Interviewer: The target is a DUF4920 domain-containing protein from Marinifilaceae: MKYLSLLVLGLAFMSCNSTQSESKKQNTQQQVISQVKTAVLSIDQLMTVAADKVGQEVCFKGLVNHVCAHSGKRCILKNTEGNLSIRVEATGDLEGFNKEIAGNDLVVTGILREKRLATSEIDEWEMQVKEKHKTEEGGKHCSSEMANIKEMRDWMKANNKDYYAIYYVDGTDYEVVD

The starting minibinder is: MSKLGLKSKDGITLDEWKDVLSLWFNVDKFSEGISDYQTDIIRKLVKVQGFDLTEKEFYEVFMEDEEED

Computed backbone of the complex, before any changes:
């Protein structure tokens, strides 16, 4: 249910549920402009709301971990703790990222996207990790792979999904912040 | 070479899948950021997705930097 409260719209194609179409029709452009002052999310906040914002514009801040080697058209941002990251692709009028921004904070504007990893793919992956772990002498590390898999499964369970959503952003603008 | 444009039967390109895998393994570059252990697992996942790559093609897609030109 996409809470399409579009009362006067015969165009809501998603979900076909015609509950409460709309009761919001008041907006003054000047007031809206003042209220649309962009809230800059942390990466932690972005991940909390990401499932509801796929396909929508987001604005968020993160630390540039590195500009990837893809001709400068991609970078990876991390949260303050370094345990969450999100990839940003340069799209639209944004031609790329300056490689010298690594180590700086960035405010990125762009469209939130997702790729889905199915449970069957995760199951296959886990079986391979477990098999290789048994054949490695010394019990060296596949532990980080298993931890990542567990986090993915925990996310799927918490969100009642049969897939894991990998979020990324099609970035349209950025600003280096000091 | 444009092996990155190959499509699985579900319509995802190899380039898109490579991007998904880079996020899954938390790497910036496959050539610098993955171990032989991870490479073997990635090869398996690529095959499960339906990409029919030779060992040389897999190496060219994942282990060589695409910016060498």
């Amino acid at each position: 249910m996409k809470y399409l409260s579009l009362l006067v719209l015969g165009l809501a194609f998603m979900s076909c549920n015609s509950t409460q179409s709309e009761s919001k029709k008041q907006n003054t452009q000047q007031q809206v402009i003042s209220q649309v002052k962009t809230a800059v999310l942390s990466i932690d906040q972005l991940m909390t709301v990401a499932a509801d914002k796929v396909g929508q514009e987001v604005c968020f801040k993160g630390l540039v971990n590195h500009v990837c080697a893809h001709s400068g058209k991609r970078c990876i941002l991390k949260n303050t703790e370094g345990n969450l990251s999100i990839r940003v692709e340069a799209t639209g009028d944004l031609e790329g990222f300056n490689k010298e921004i690594a180590g700086n904070d960035l405010v990125v504007t762009g469209i939130l996207r997702e790729k889905r990893l199915a449970t069957s793919e995760i199951d296959e992956w886990e079986m391979q990790v477990k098999e290789k772990h048994k054949t490695e002498e010394g019990g060296k590390h596949c532990s980080s792979e298993m931890a990542n898999i567990k986090e993915m499964r925990d996310w799927m369970k918490a969100n009642n999904k049969d897939y894991y959503a990998i979020y990324y952003v099609d970035g349209t603008d950025y600003e280096v912040v000091d | 070479m444009s092996k990155l444009g190959l499509k699985s039967k579900d319509g995802i390109t190899l380039d898109e899948w490579k991007d998904v895998l880079s996020l899954w393994f938390n790497v910036d570059k496959f050539s610098e950021g993955i171990s032989d252990y991870q490479t073997d697992i990635i090869r398996k996942l690529v095959k499960v997705q339906g990409f029919d790559l030779t060992e040389k093609e897999f190496y060219e897609v994942f282990m060589e930097d695409e910016e060498e030109d």

All structures and binding effects here are computed rather than measured.

Should I expect Tyr37Thr in the binder to boost binding?

Designer: No, expect a steep decline. Tyr37, in the binder's second helix, hydrogen-bonds to the backbone of target Val129 and rests against target Lys132, Glu136, Cys142 and Glu145. With threonine, the binder has no reliable predicted placement, perhaps because the short side chain cannot span that surface. The starting design remains the current lead.

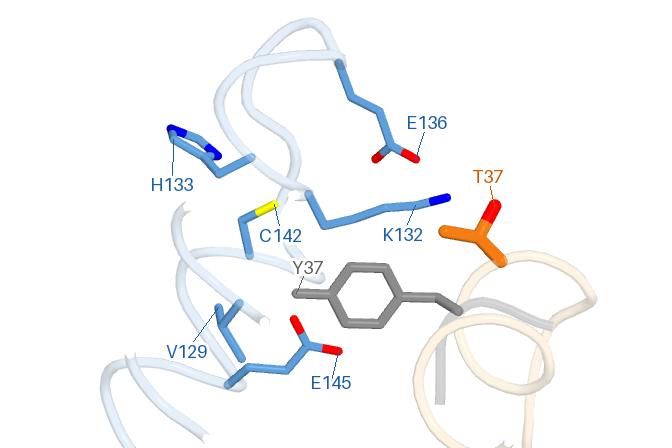
Tyr37Thr is shown with the old side chain gray, the new one orange, and target residues including Val129, Lys132 and Glu145 blue. Here and below, any dashes link polar atoms that lie close in one sampled model; a bond that most other predictions lack is treated as absent in the text.

Interviewer: Is Trp17Tyr likely to be harmful to binding?

Designer: No, it is predicted to be beneficial. Tryptophan at this first-helix position only grazes target Glu121, and tyrosine makes no consistent contact, so the contacts don't explain the gain. This variant becomes the current lead.

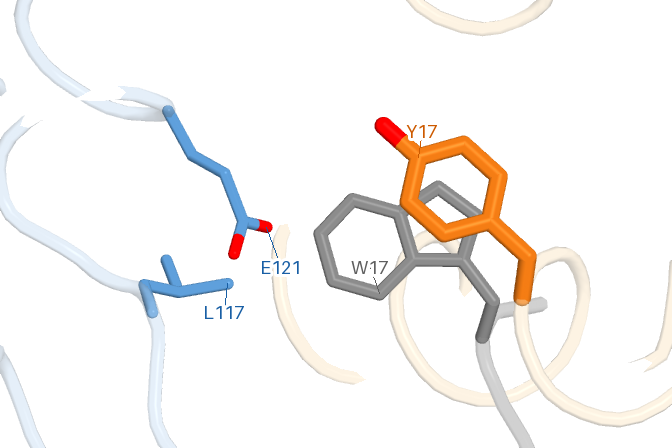
Trp17Tyr is shown with target Leu117 and Glu121.

Interviewer: Is binding enhanced by the Tyr37Phe variant?

Designer: No, predicted binding is greatly diminished. In the current lead, Tyr37 lies against target Lys132, His141 and Glu145. Phenylalanine keeps Lys132 and His141 but trades Glu145 for Cys142. Given the threonine result, I infer that this partly polar patch prefers the ring and hydroxyl together. Tyr37 stays.

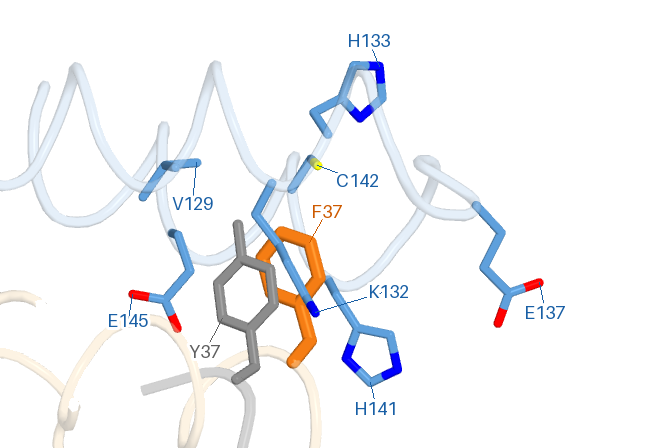
Tyr37Phe is shown with target residues including Lys132, His141, Cys142 and Glu145.

Interviewer: Does Asp40Ser make this binder stickier?

Designer: No, it is modelled as far less sticky, so Asp40 stays. Its salt bridge from the second helix to target Lys132 becomes a hydrogen bond, and binder Leu23 loses target Ile166. Binder Ser22 and Val27 gain backbone hydrogen bonds to target Arg87, and binder Asp28 pairs with target Arg74, but these apparently cannot compensate. Lys132 seems to need a negative partner.

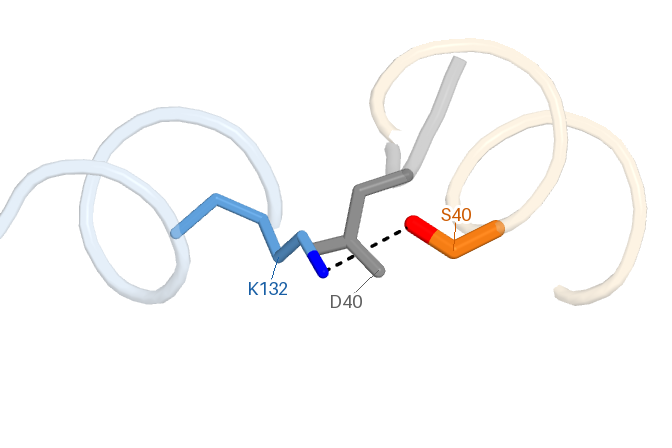
Asp40Ser is shown with target Lys132.

Interviewer: Would Asp28Pro tighten or loosen the grip on the target?

Designer: Loosen it sharply, the prediction says. From a binder loop, Asp28 hydrogen-bonds to target His66 and touches target Cys68. With proline, no dependable complex emerges. Losing the carboxylate or constraining the backbone could each be responsible. Asp28 is kept.

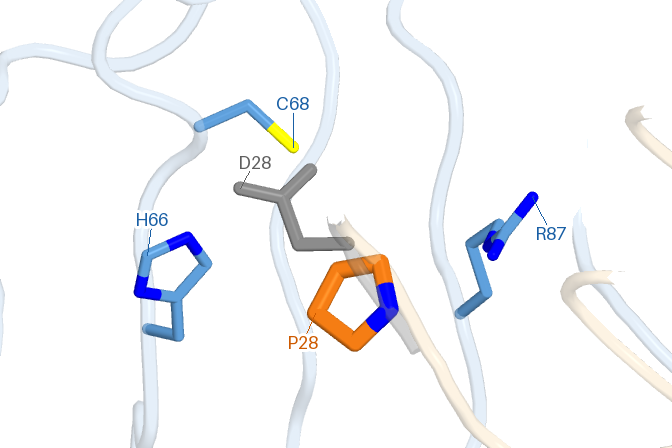
Asp28Pro is overlaid on the earlier design's pose, with target His66, Cys68 and Arg87.

Interviewer: Should I expect a boost from Trp24Ile?

Designer: No, expect a large decline. Trp24, in the first helix, nestles against target Leu117, Trp125, Met152 and Ile166. Isoleucine reaches only Leu117 and Trp125, and binder Asp19 loses its salt bridge to target Arg87. Its branched shape may fit this hydrophobic patch or the helix poorly. The current lead is unchanged.

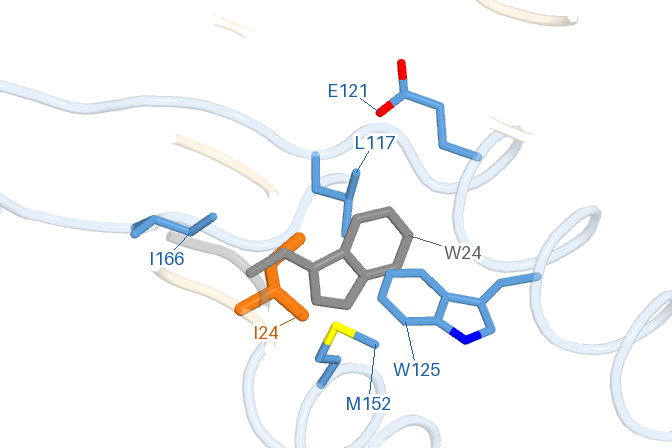
Trp24Ile is shown with target residues including Leu117, Trp125, Met152 and Ile166.

Interviewer: Is Ile41Tyr likely to harm binding?

Designer: Yes, severe harm is predicted. Ile41, in the second helix, sits among target Trp125, Gln128, Val129 and Lys132. The tyrosine variant cannot be placed with confidence, which suggests the site is too snug for a large ring. Ile41 stays.

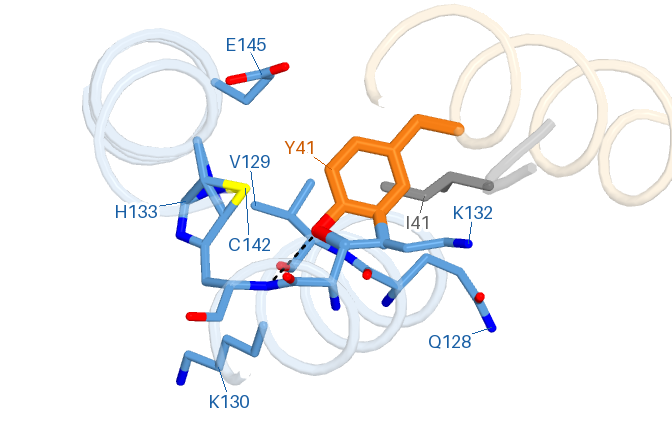
Ile41Tyr is shown with target residues including Gln128, Val129 and Lys132.

Interviewer: Is binding enhanced by Tyr17Glu?

Designer: No, computed binding is much diminished. Tyr17 has no stable contact in the current lead, yet glutamate leaves the binder's placement uncertain. Repulsion from target Glu121 is plausible, though the contacts don't establish it. Tyr17 is retained.

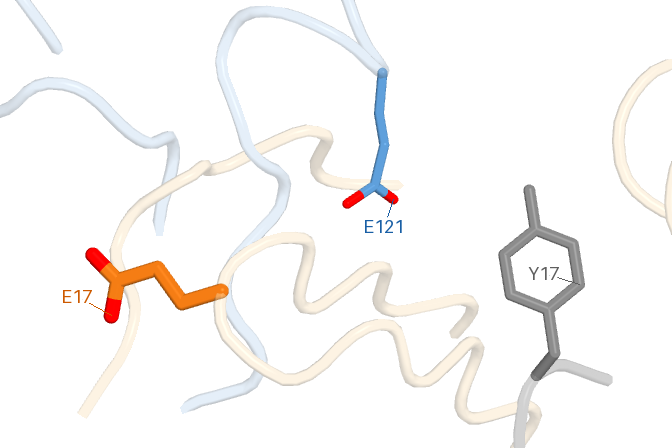
Tyr17Glu is overlaid on the earlier design's pose, with target Glu121.

Interviewer: Does Trp24Ala make the binder stickier?

Designer: Yes, it is predicted to be stickier, and it joins Trp17Tyr in the current lead. Alanine keeps target Leu117 and Trp125 while giving up Met152 and Ile166. Binder Tyr17 now touches and hydrogen-bonds to target Glu121, and binder Asp28 gains a salt bridge to target Arg74. Meanwhile, binder Asp19 loses its bridges to target Arg74 and Arg87, and binder Gln38 its hydrogen bond to target Glu145.

Isoleucine touches the same target residues as alanine and fares badly, so coverage of this patch cannot explain both results. Perhaps small, helix-friendly alanine lets the binder settle differently.

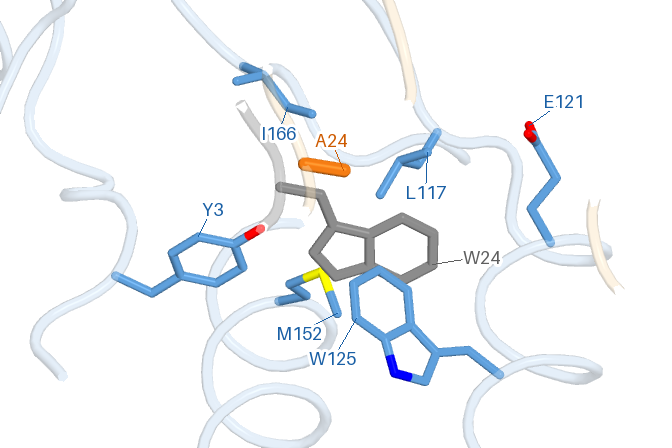
Trp24Ala is shown with target residues including Leu117, Glu121, Trp125, Met152 and Ile166.

Interviewer: Would Leu23Gly tighten or loosen the grip?

Designer: Expect it to loosen greatly. Leu23, in the first helix, fits against target Arg87, Lys115, Ile166 and Tyr168, whereas glycine yields no convincing bound arrangement. It probably removes important nonpolar packing and may also destabilize the helix. Leu23 stays.

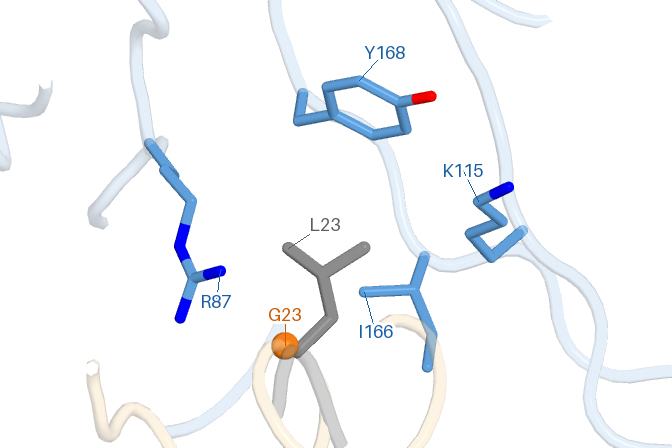
Leu23Gly is overlaid on the earlier design's pose, with target Arg87, Lys115, Ile166 and Tyr168.

Interviewer: Should I expect Lys44Gln to boost binding?

Designer: No, expect little change. Lys44, in the second helix, leans on target Gln128, and glutamine touches target Glu124 as well. Binder Tyr37 picks up target Gly138, while binder Leu45 loses target Trp125. The positive charge seems dispensable, but the current lead keeps lysine.

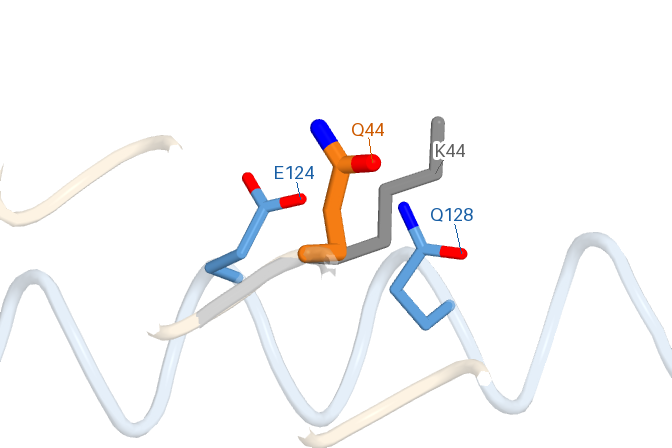
Lys44Gln is shown with target Glu124 and Gln128.

Interviewer: Is Tyr17Phe likely to be harmful?

Designer: Yes, it is predicted to be very harmful. Phenylalanine still rests against target Glu121 but cannot make the hydrogen bond that tyrosine now provides. That points to the hydroxyl as a valuable donor to the carboxylate. Tyr17 stays.

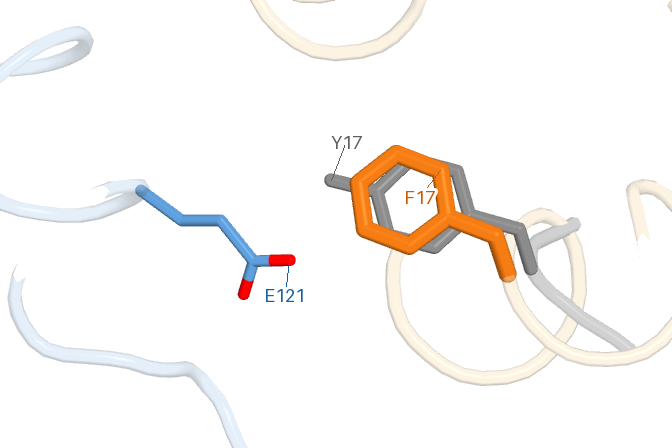
Tyr17Phe is shown with target Glu121.

Interviewer: Is binding enhanced by the Leu23Glu variant?

Designer: No, modelled binding is heavily diminished. Leucine's fit against target Arg87, Lys115, Ile166 and Tyr168 gives way to an uncertain complex. Despite those basic neighbors, the site appears to want hydrophobic bulk, which neither glutamate nor glycine supplies. Leucine is kept.

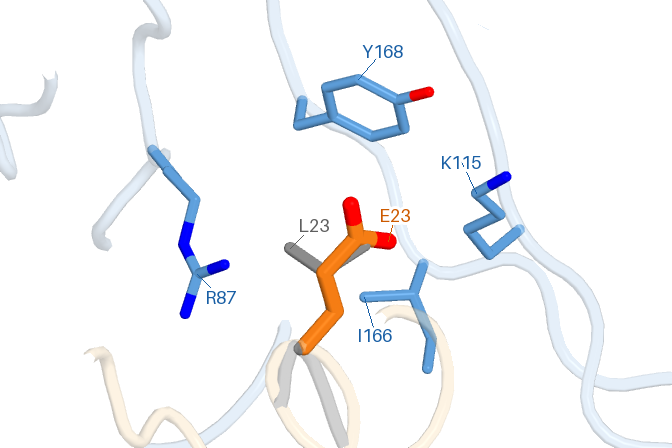
Leu23Glu is overlaid on the earlier design's pose, with target Arg87, Lys115, Ile166 and Tyr168.

Interviewer: Does Gln49Arg make the binder stickier to the target?

Designer: Yes, stickier by prediction. Gln49, in the second helix, only brushes target Glu121, while arginine lies against it and forms a salt bridge. Its reach and positive charge probably suit this acidic spot. Binder Val48 also gains contact with Glu121, and binder Tyr37 with target Gly138. The mutation joins the current lead.

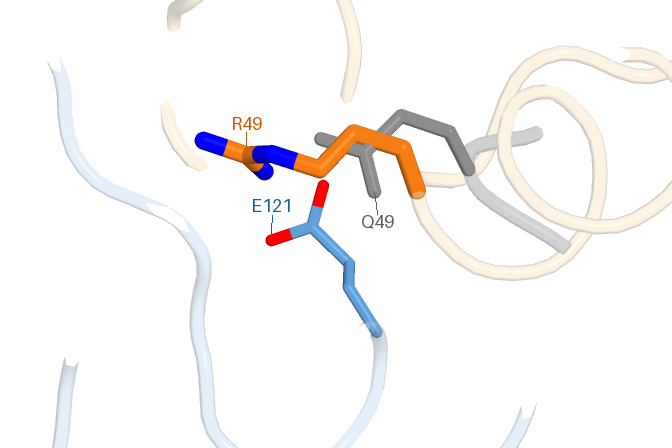
Gln49Arg is shown with target Glu121.

Interviewer: Would Gly33Glu tighten or loosen the grip?

Designer: Neither, according to the prediction. Gly33 sits in a binder loop without lasting target contact, and glutamate merely skims target His70. Binder Val27 gains a backbone hydrogen bond to target Arg87, with no evident benefit. The position seems peripheral, and glycine stays.

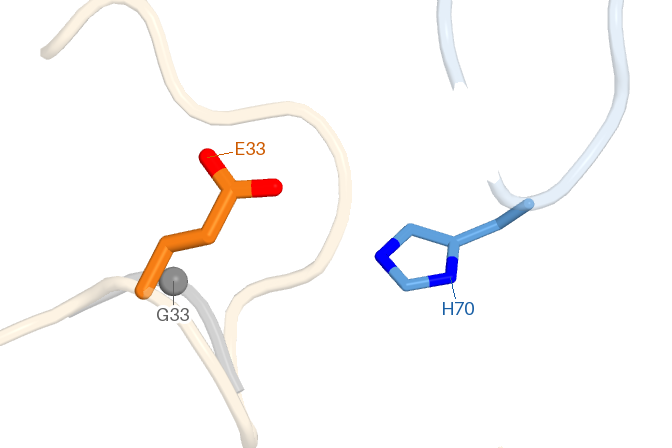
Gly33Glu is shown with target His70.

Interviewer: Should I expect Glu32Gln to boost binding?

Designer: No, expect essentially no change. Both side chains hydrogen-bond from the binder loop to target His70, so that contact probably needs no charge. The current lead keeps Glu32.

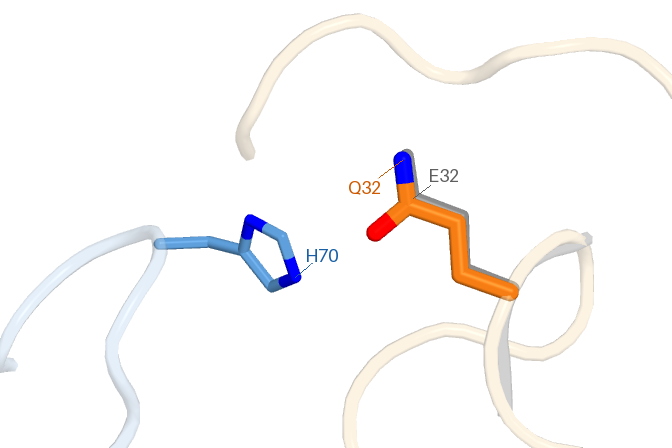
Glu32Gln is shown with target His70.

Interviewer: Which design is best overall?

Designer: The one carrying Trp17Tyr, Trp24Ala and Gln49Arg, whose predicted binding is far better than the start's, with a confidently modelled interface: MSKLGLKSKDGITLDEYKDVLSLAFNVDKFSEGISDYQTDIIRKLVKVRGFDLTEKEFYEVFMEDEEED

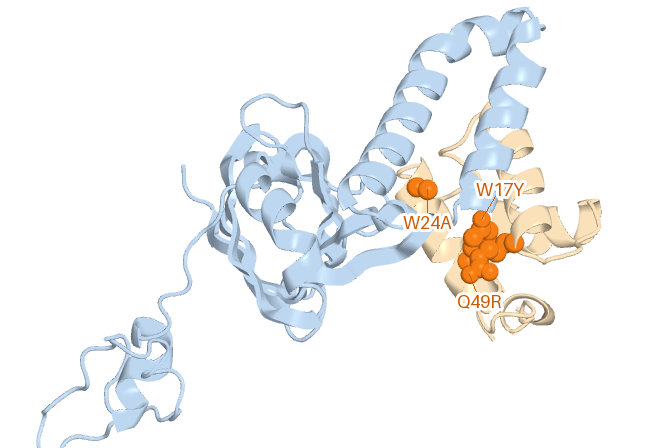
The whole final complex is shown with the target pale blue, the binder pale orange, and the side chains changed by Trp17Tyr, Trp24Ala and Gln49Arg as orange spheres.

Interviewer: What does this target want from a binder?

Designer: Along the target's helices, the predictions favor matched polar partners: binder Tyr17 and Arg49 for target Glu121, and acidic binder Asp40 for target Lys132. They also favor tyrosine at binder position 37, against target His141 and Glu145, and compact nonpolar side chains, binder Ala24 and Ile41, against target Trp125. Toward the target's strands, they favor hydrophobic binder Leu23 against target Ile166 and Tyr168, with binder Asp28 pairing with target Arg74.

Binder positions 32, 33 and 44 tolerate the mutations tried. Elsewhere in the binder, the predictions argue against phenylalanine for Tyr17 or Tyr37, glutamate at 17 or 23, shortening Leu23, Tyr37 or Asp40, isoleucine at 24, proline at 28, and a bulky tyrosine at 41.